Q: What surface of the YdhG-like domain-containing protein from Levilactobacillus brevis does this minibinder cover?

Target: MTINDYLIDIDSNHQADFTALYQLLQDLLLNASQKINYGMSAFYSGKHPIIYLAAAKNHLGLYPTPGPIKHFAAALSSYRTSKGAIQIPYNQALPVQLITDIVQFRLQELKTAD

Starting binder: SEEELKDLAELLSEMNREELEDMAEILAKYLKQKYGMRNPKVSITKEEISPDRSIIDIDIDDDDGRSLSLRYEVERDGNKATVRDLTN

This is the structural model for those sequences.
Amino acid sequence: MTINDYLIDIDSNHQADFTALYQLLQDLLLNASQKINYGMSAFYSGKHPIIYLAAAKNHLGLYPTPGPIKHFAAALSSYRTSKGAIQIPYNQALPVQLITDIVQFRLQELKTAD
Amino acid sequence: SEEELKDLAELLSEMNREELEDMAEILAKYLKQKYGMRNPKVSITKEEISPDRSIIDIDIDDDDGRSLSLRYEVERDGNKATVRDLTN
């Protein structure tokens, strides 16, 4: 299954939002492998998941694992979050710098966990 | 794969009830697209045994009589998670 095959099943009103997030992550993670796992788009460093994303019914879901969410809690204050999820509203500009910082922090976590 | 399912179970253990419902809907769409399942119904539930230990249940049924039940235990020990397949 390709990312284009995955996009066909996303609500047409939300495909552009998902594509923008996917493209941002792709640009930040040039060396990561990409998979479609159980309806989620996933970026991997070897066998370790870096970050997931999905198009939920009412928002984009971004799932960087708990460490980045805990670390960036203050910067995430305007978003709905949980231990493992960040909800990014549809039809809204992506927080490009914050997502960049989250991804960079997650990559550093994986380096120090080895 | 088995490792990817364990990664999913770990991720699900980090979700609240609303997020698990979102994921169940997402998984249902995936099953329809990839496997042609007819009207797949997915239920994902989490029972927190302790702050560091959860049970994740994934139940799948469709109109063609297919059904699948998966059960995982996710346990955290410091910064590491261990996922055990308890299905069956």

A: Two binder helices lie across the target's strands and neighboring loops. Both meet the target's Y38–M40 loop. Helix 1 also covers target K35, Y44 and Y63, while helix 2 reaches from the target's R80–A85 loop to its N-terminus. All structures and binding effects here are predicted by computation, not measured in a laboratory.

Q: The first step swaps binder residues with E4D and Q33R. What happens?

A: E4, in helix 1, forms a salt bridge with target K35 and touches N37. Q33, in helix 2, meets target M1, D9 and the D5 backbone. Predicted affinity is higher, making this the incumbent, the best design so far and the base for further swaps. D4 keeps the bridge, hydrogen-bonds to N37 and touches Y38, while R33 pairs with D9's negative charge. Either swap could explain the gain.

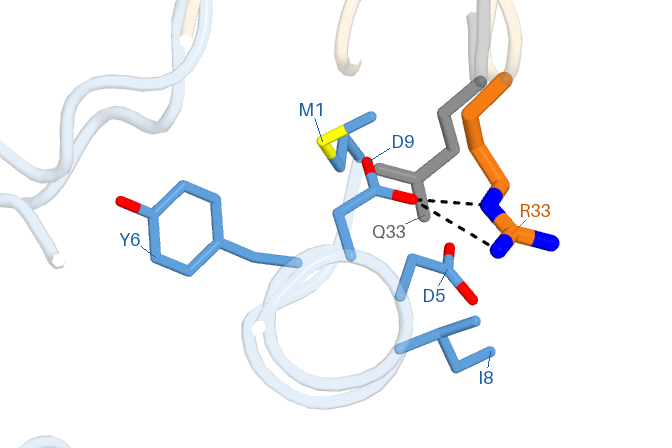
Q33R near target M1, D5, I8 and D9, with the old side chain gray, the new one orange and target residues blue. Throughout, dashed lines are the polar contacts of just the one model drawn; the text follows the consensus of the predictions, so the two can differ.

Q: What about D4K with E19R?

A: D4 pairs with target K35, and E19, in helix 2, hydrogen-bonds to target S82. The result is far lower predicted affinity. K4 puts a positive charge beside K35, and R19 touches target A85 and Q87 without the S82 bond. Repulsion and lost bonding may both contribute.

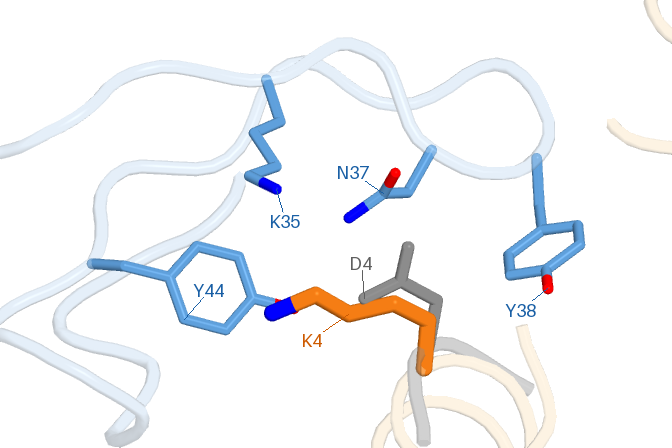
D4K beside target K35, N37 and Y38.

Q: And L8D with R33K?

A: L8, in helix 1, rests against target Y38, and R33 bridges to target D9. Predicted affinity is much lower. D8 trades Y38 for a hydrogen bond to target N37, K33 lacks the bridge, and binder D7 loses target Y44. A charge may be ill-suited to position 8's greasy surroundings.

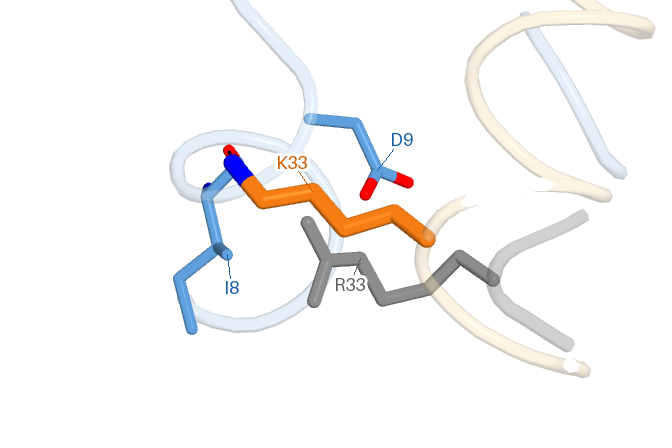
R33K with target I8 and D9.

Q: How do L8I and E14Y fare?

A: L8 touches target Y38, while E14, also in helix 1, touches target P66 and bonds backbone to backbone with G84. Predicted affinity comes out higher, and both swaps join the incumbent. I8 reaches target N37, Y38 and M40, whereas Y14 keeps E14's contacts. Fuller packing may be the reason, though neither swap is tested alone.

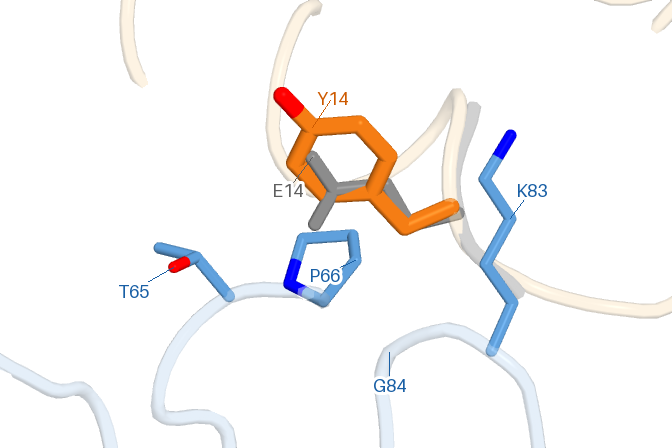
E14Y near target P66, K83 and G84.

Q: What does K32R do?

A: K32, in helix 2, has no lasting contact with the target. Predicted affinity is essentially unchanged, so the incumbent keeps lysine. Arginine finds no steady partner either, which probably explains the tie.

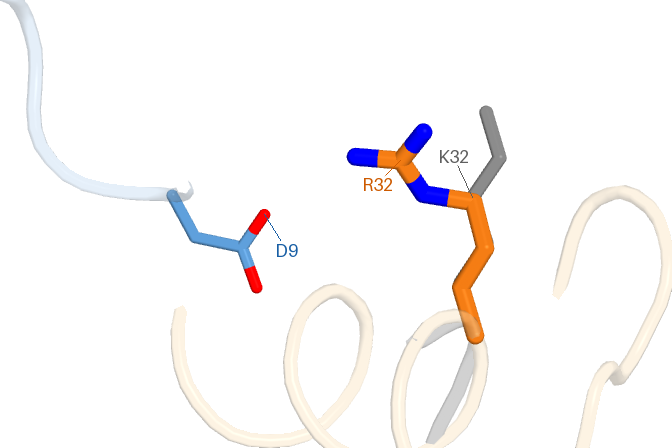
K32R shown with target D9.

Q: And Y30L together with R33K?

A: Y30, in helix 2, lies against target M1, I36, Y38 and G39, and R33 pairs with target D9. This step gives lower predicted affinity. L30 retains only M1, and K33 touches D9 without a salt bridge. Either loss could be responsible.

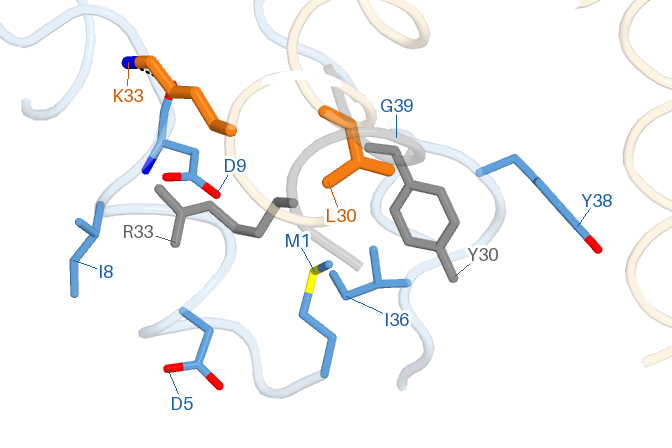
Y30L and R33K among target M1, D9, I36, Y38 and G39.

Q: What comes of L5W and Y14W?

A: L5, in helix 1, touches target Y38, and Y14 meets target P66 and G84. Predicted affinity stays about level, and neither swap is kept. W5 adds a hydrogen bond to Y38, while W14 touches target K83 but loses the G84 bond. The changes may offset each other.

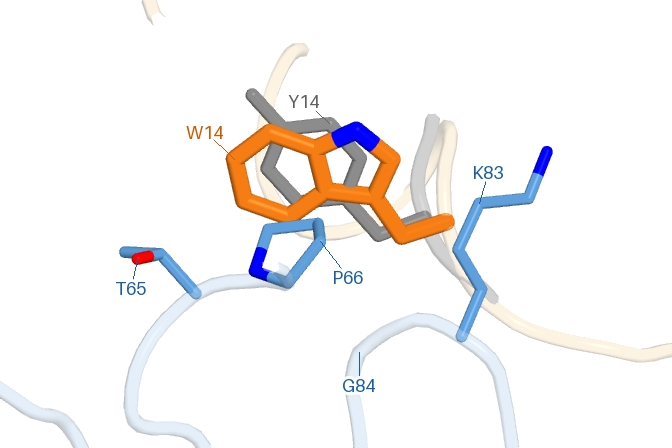
Y14W beside target P66, K83 and G84.

Q: What about D7E with Y30F?

A: D7, in helix 1, hydrogen-bonds to target Y44 and touches P49, while Y30 sits against the target's Y38 loop. Predicted affinity is far lower. The longer E7 pairs with target K35 and loses Y44, and F30, lacking the hydroxyl, loses target I36 and G39. Even conservative swaps seem able to spoil this fit.

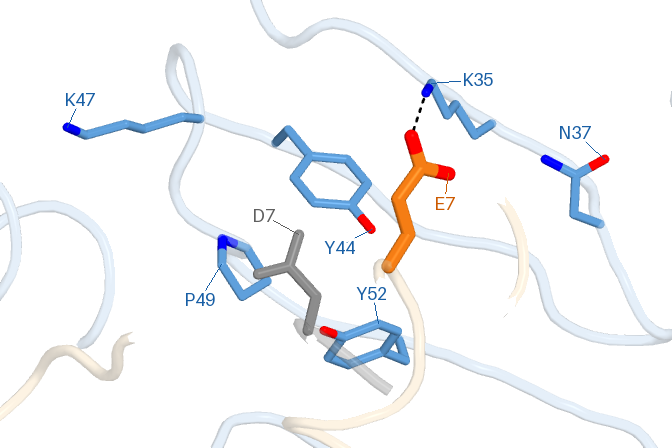
D7E among target K35, Y44, P49 and Y52.

Q: And D7L with M15Y?

A: D7 bonds to target Y44, and M15, between the helices, touches target Y63. The pair has much lower predicted affinity. Y15 still meets Y63, but binder L11 no longer does. L7 touches Y44 with a side chain that cannot hydrogen-bond, probably part of the cost.

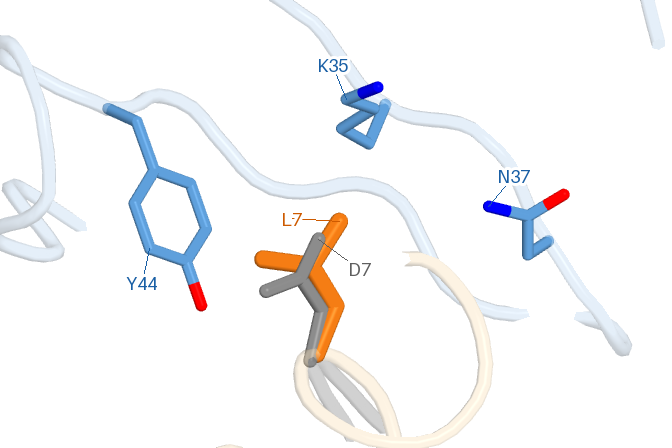
D7L near target K35, N37 and Y44, with the old binder laid onto the new pose.

Q: How does L27I fare?

A: L27, in helix 2, leans on target Y38. There is no real change in predicted affinity, so leucine stays. I27 only grazes Y38, suggesting that close contact from this position contributes little.

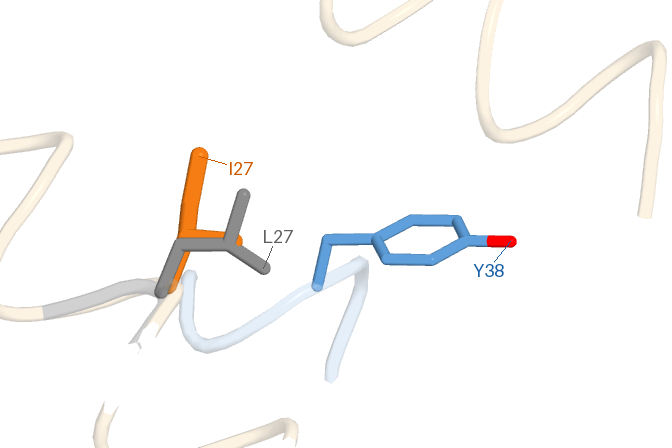
L27I beside target Y38.

Q: What happens with D4P?

A: D4 bridges to target K35 and touches N37 and Y38. With proline, predicted affinity is lower. P4 makes a backbone hydrogen bond to Y38, but the salt bridge is gone, as is binder S1's bond to Y38. Those losses probably outweigh the gain.

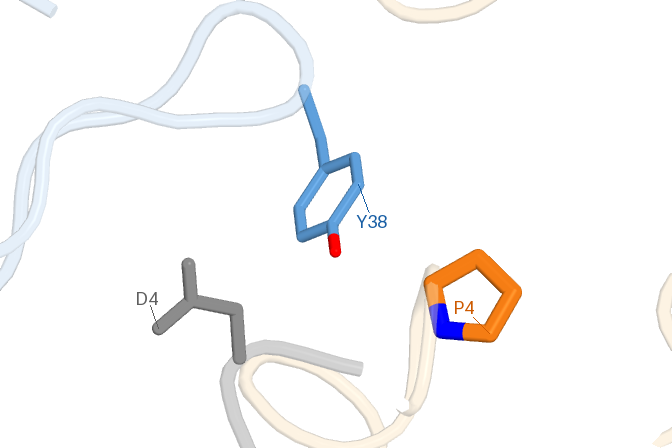
D4P near target Y38, with the old binder overlaid on the new pose.

Q: And D4L?

A: This replaces the same partner of target K35. Predicted affinity ends up far lower than the incumbent's. L4 still touches target N37 and Y38, so packing apparently cannot replace the charge pair. The contacts don't clearly explain why proline costs less.

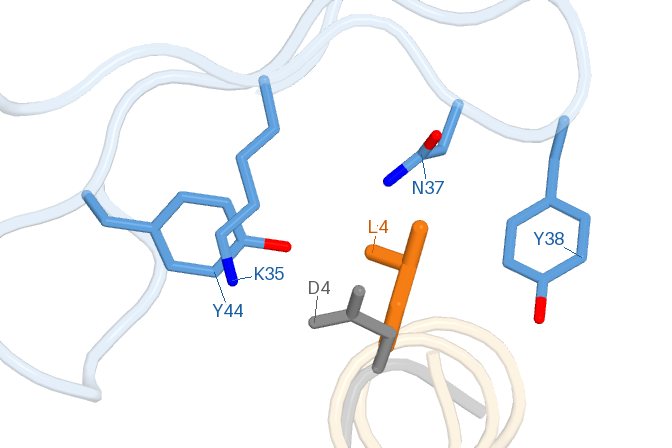
D4L with target K35, N37 and Y38.

Q: What does K29Y do?

A: K29, in helix 2, only brushes target D9. Tyrosine gives lower predicted affinity, although it lies against D9 and bonds to its backbone. Binder R33 loses target M1 and I8, so the ring may disturb its neighbor.

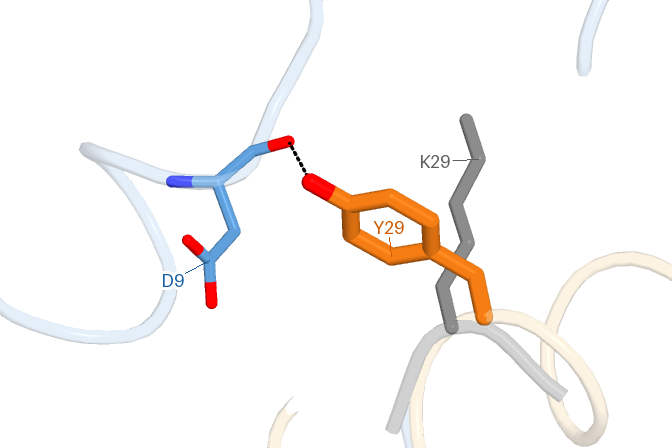
K29Y beside target D9.

Q: What about D7M alone?

A: D7 meets target P49 and hydrogen-bonds to Y44. Predicted affinity is lower by a wide margin. M7 touches target Y44 and K47 without that bond. This step isolates position 7 and suggests that merely touching Y44 is not enough.

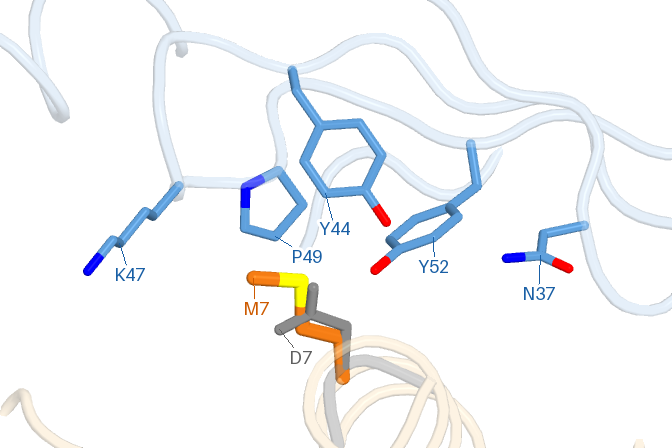
D7M near target Y44, K47 and P49.

Q: And D7T with Y30E?

A: D7 holds target Y44, and Y30 spans target M1, I36, Y38 and G39. Far lower predicted affinity follows. T7 bonds through backbone to target Y52, and E30 bonds to the Y38 and G39 backbone. These bonds apparently cannot make up for losing the Y44 bond and the aromatic ring.

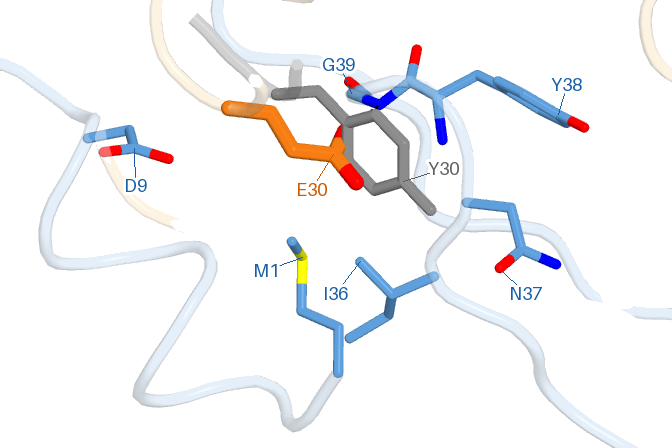
Y30E among target M1, I36, Y38 and G39.

Q: How about D7H with R33Q?

A: D7 bonds to target Y44, and R33 bridges to target D9. Predicted affinity is lower. H7 preserves the Y44 bond, perhaps why the drop is smaller than in the other steps that swap D7. Q33 bonds to the target's D5 backbone but gives up the salt bridge, which may account for some of the decline.

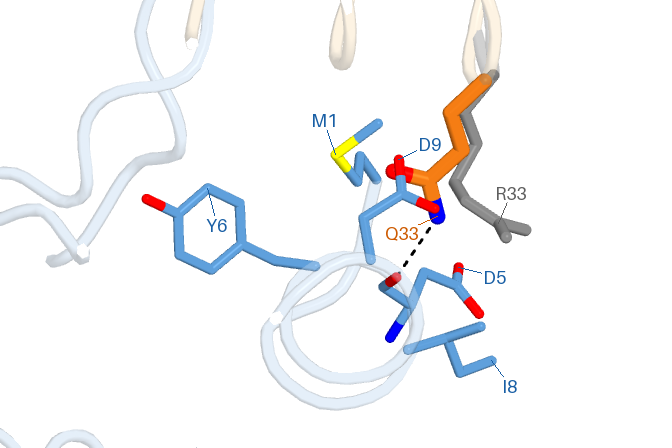
R33Q near target M1, D5, I8 and D9.

Q: What happens with M23Y?

A: M23, in helix 2, rests against target M40. Predicted affinity is higher, and the swap enters the incumbent. Y23 keeps M40 and hydrogen-bonds to the target's Y38 backbone. Tyrosine probably suits this spot because its ring supplies packing while its hydroxyl reaches a polar partner.

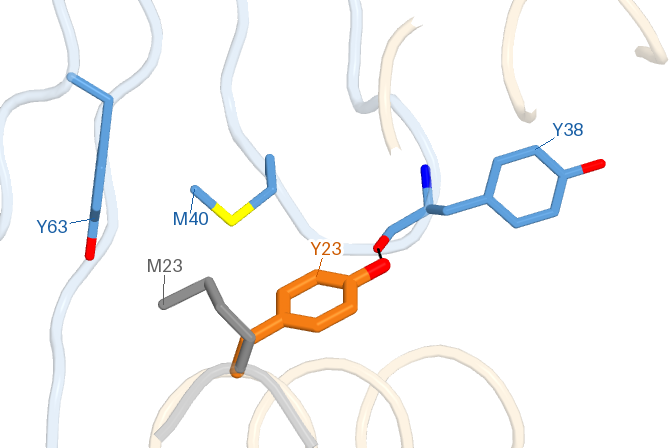
M23Y with target Y38, M40 and Y63.

Q: And L5Y with Y30S?

A: Both old residues touch target Y38, and Y30 also meets M1, I36 and G39. Predicted affinity is much lower. Y5 keeps its contact, but the small S30 hardly reaches the target. Binder D4 also loses its bridge to K35, and D7 its bond to Y44, so the damage may extend across both helices.

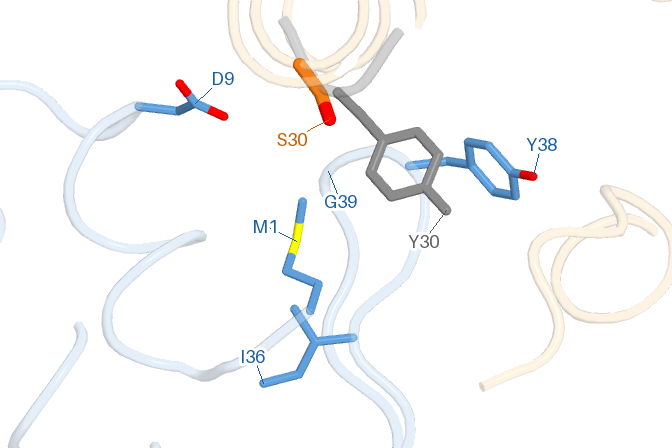
Y30S near target M1, I36, Y38 and G39.

Q: Which design is best overall?

A: The incumbent carrying E4D, L8I, E14Y, M23Y and Q33R. Its predicted affinity is far higher than the starting binder's, and its interface is modelled with confidence.

Final binder: SEEDLKDIAELLSYMNREELEDYAEILAKYLKRKYGMRNPKVSITKEEISPDRSIIDIDIDDDDGRSLSLRYEVERDGNKATVRDLTN

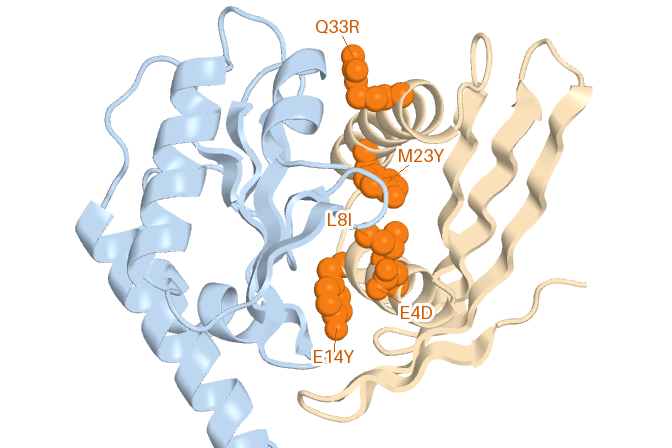
The whole final complex, with the target pale blue, the binder pale orange and side chains that differ from the start as orange spheres.

Q: What does this target want from a binder?

A: The predictions favor polar anchors around close packing on the target's Y38–M40 loop. Single swaps give the clearest support to aspartate at binder position 4 for target K35, aspartate at 7 for target Y44, and tyrosine at 23 for target M40 and the Y38 backbone. Paired swaps point less firmly to isoleucine at 8 and tyrosine at 30 against that loop, and to arginine at 33 for target D9. Binder position 14 appears to accept aromatic rings, while 27 and 32 tolerate conservative swaps.

The predictions disfavor nonpolar replacements for binder D4 or D7, and tyrosine at 29. They also suggest avoiding a positive charge facing target K35, an acid at binder position 8, and smaller side chains at 30.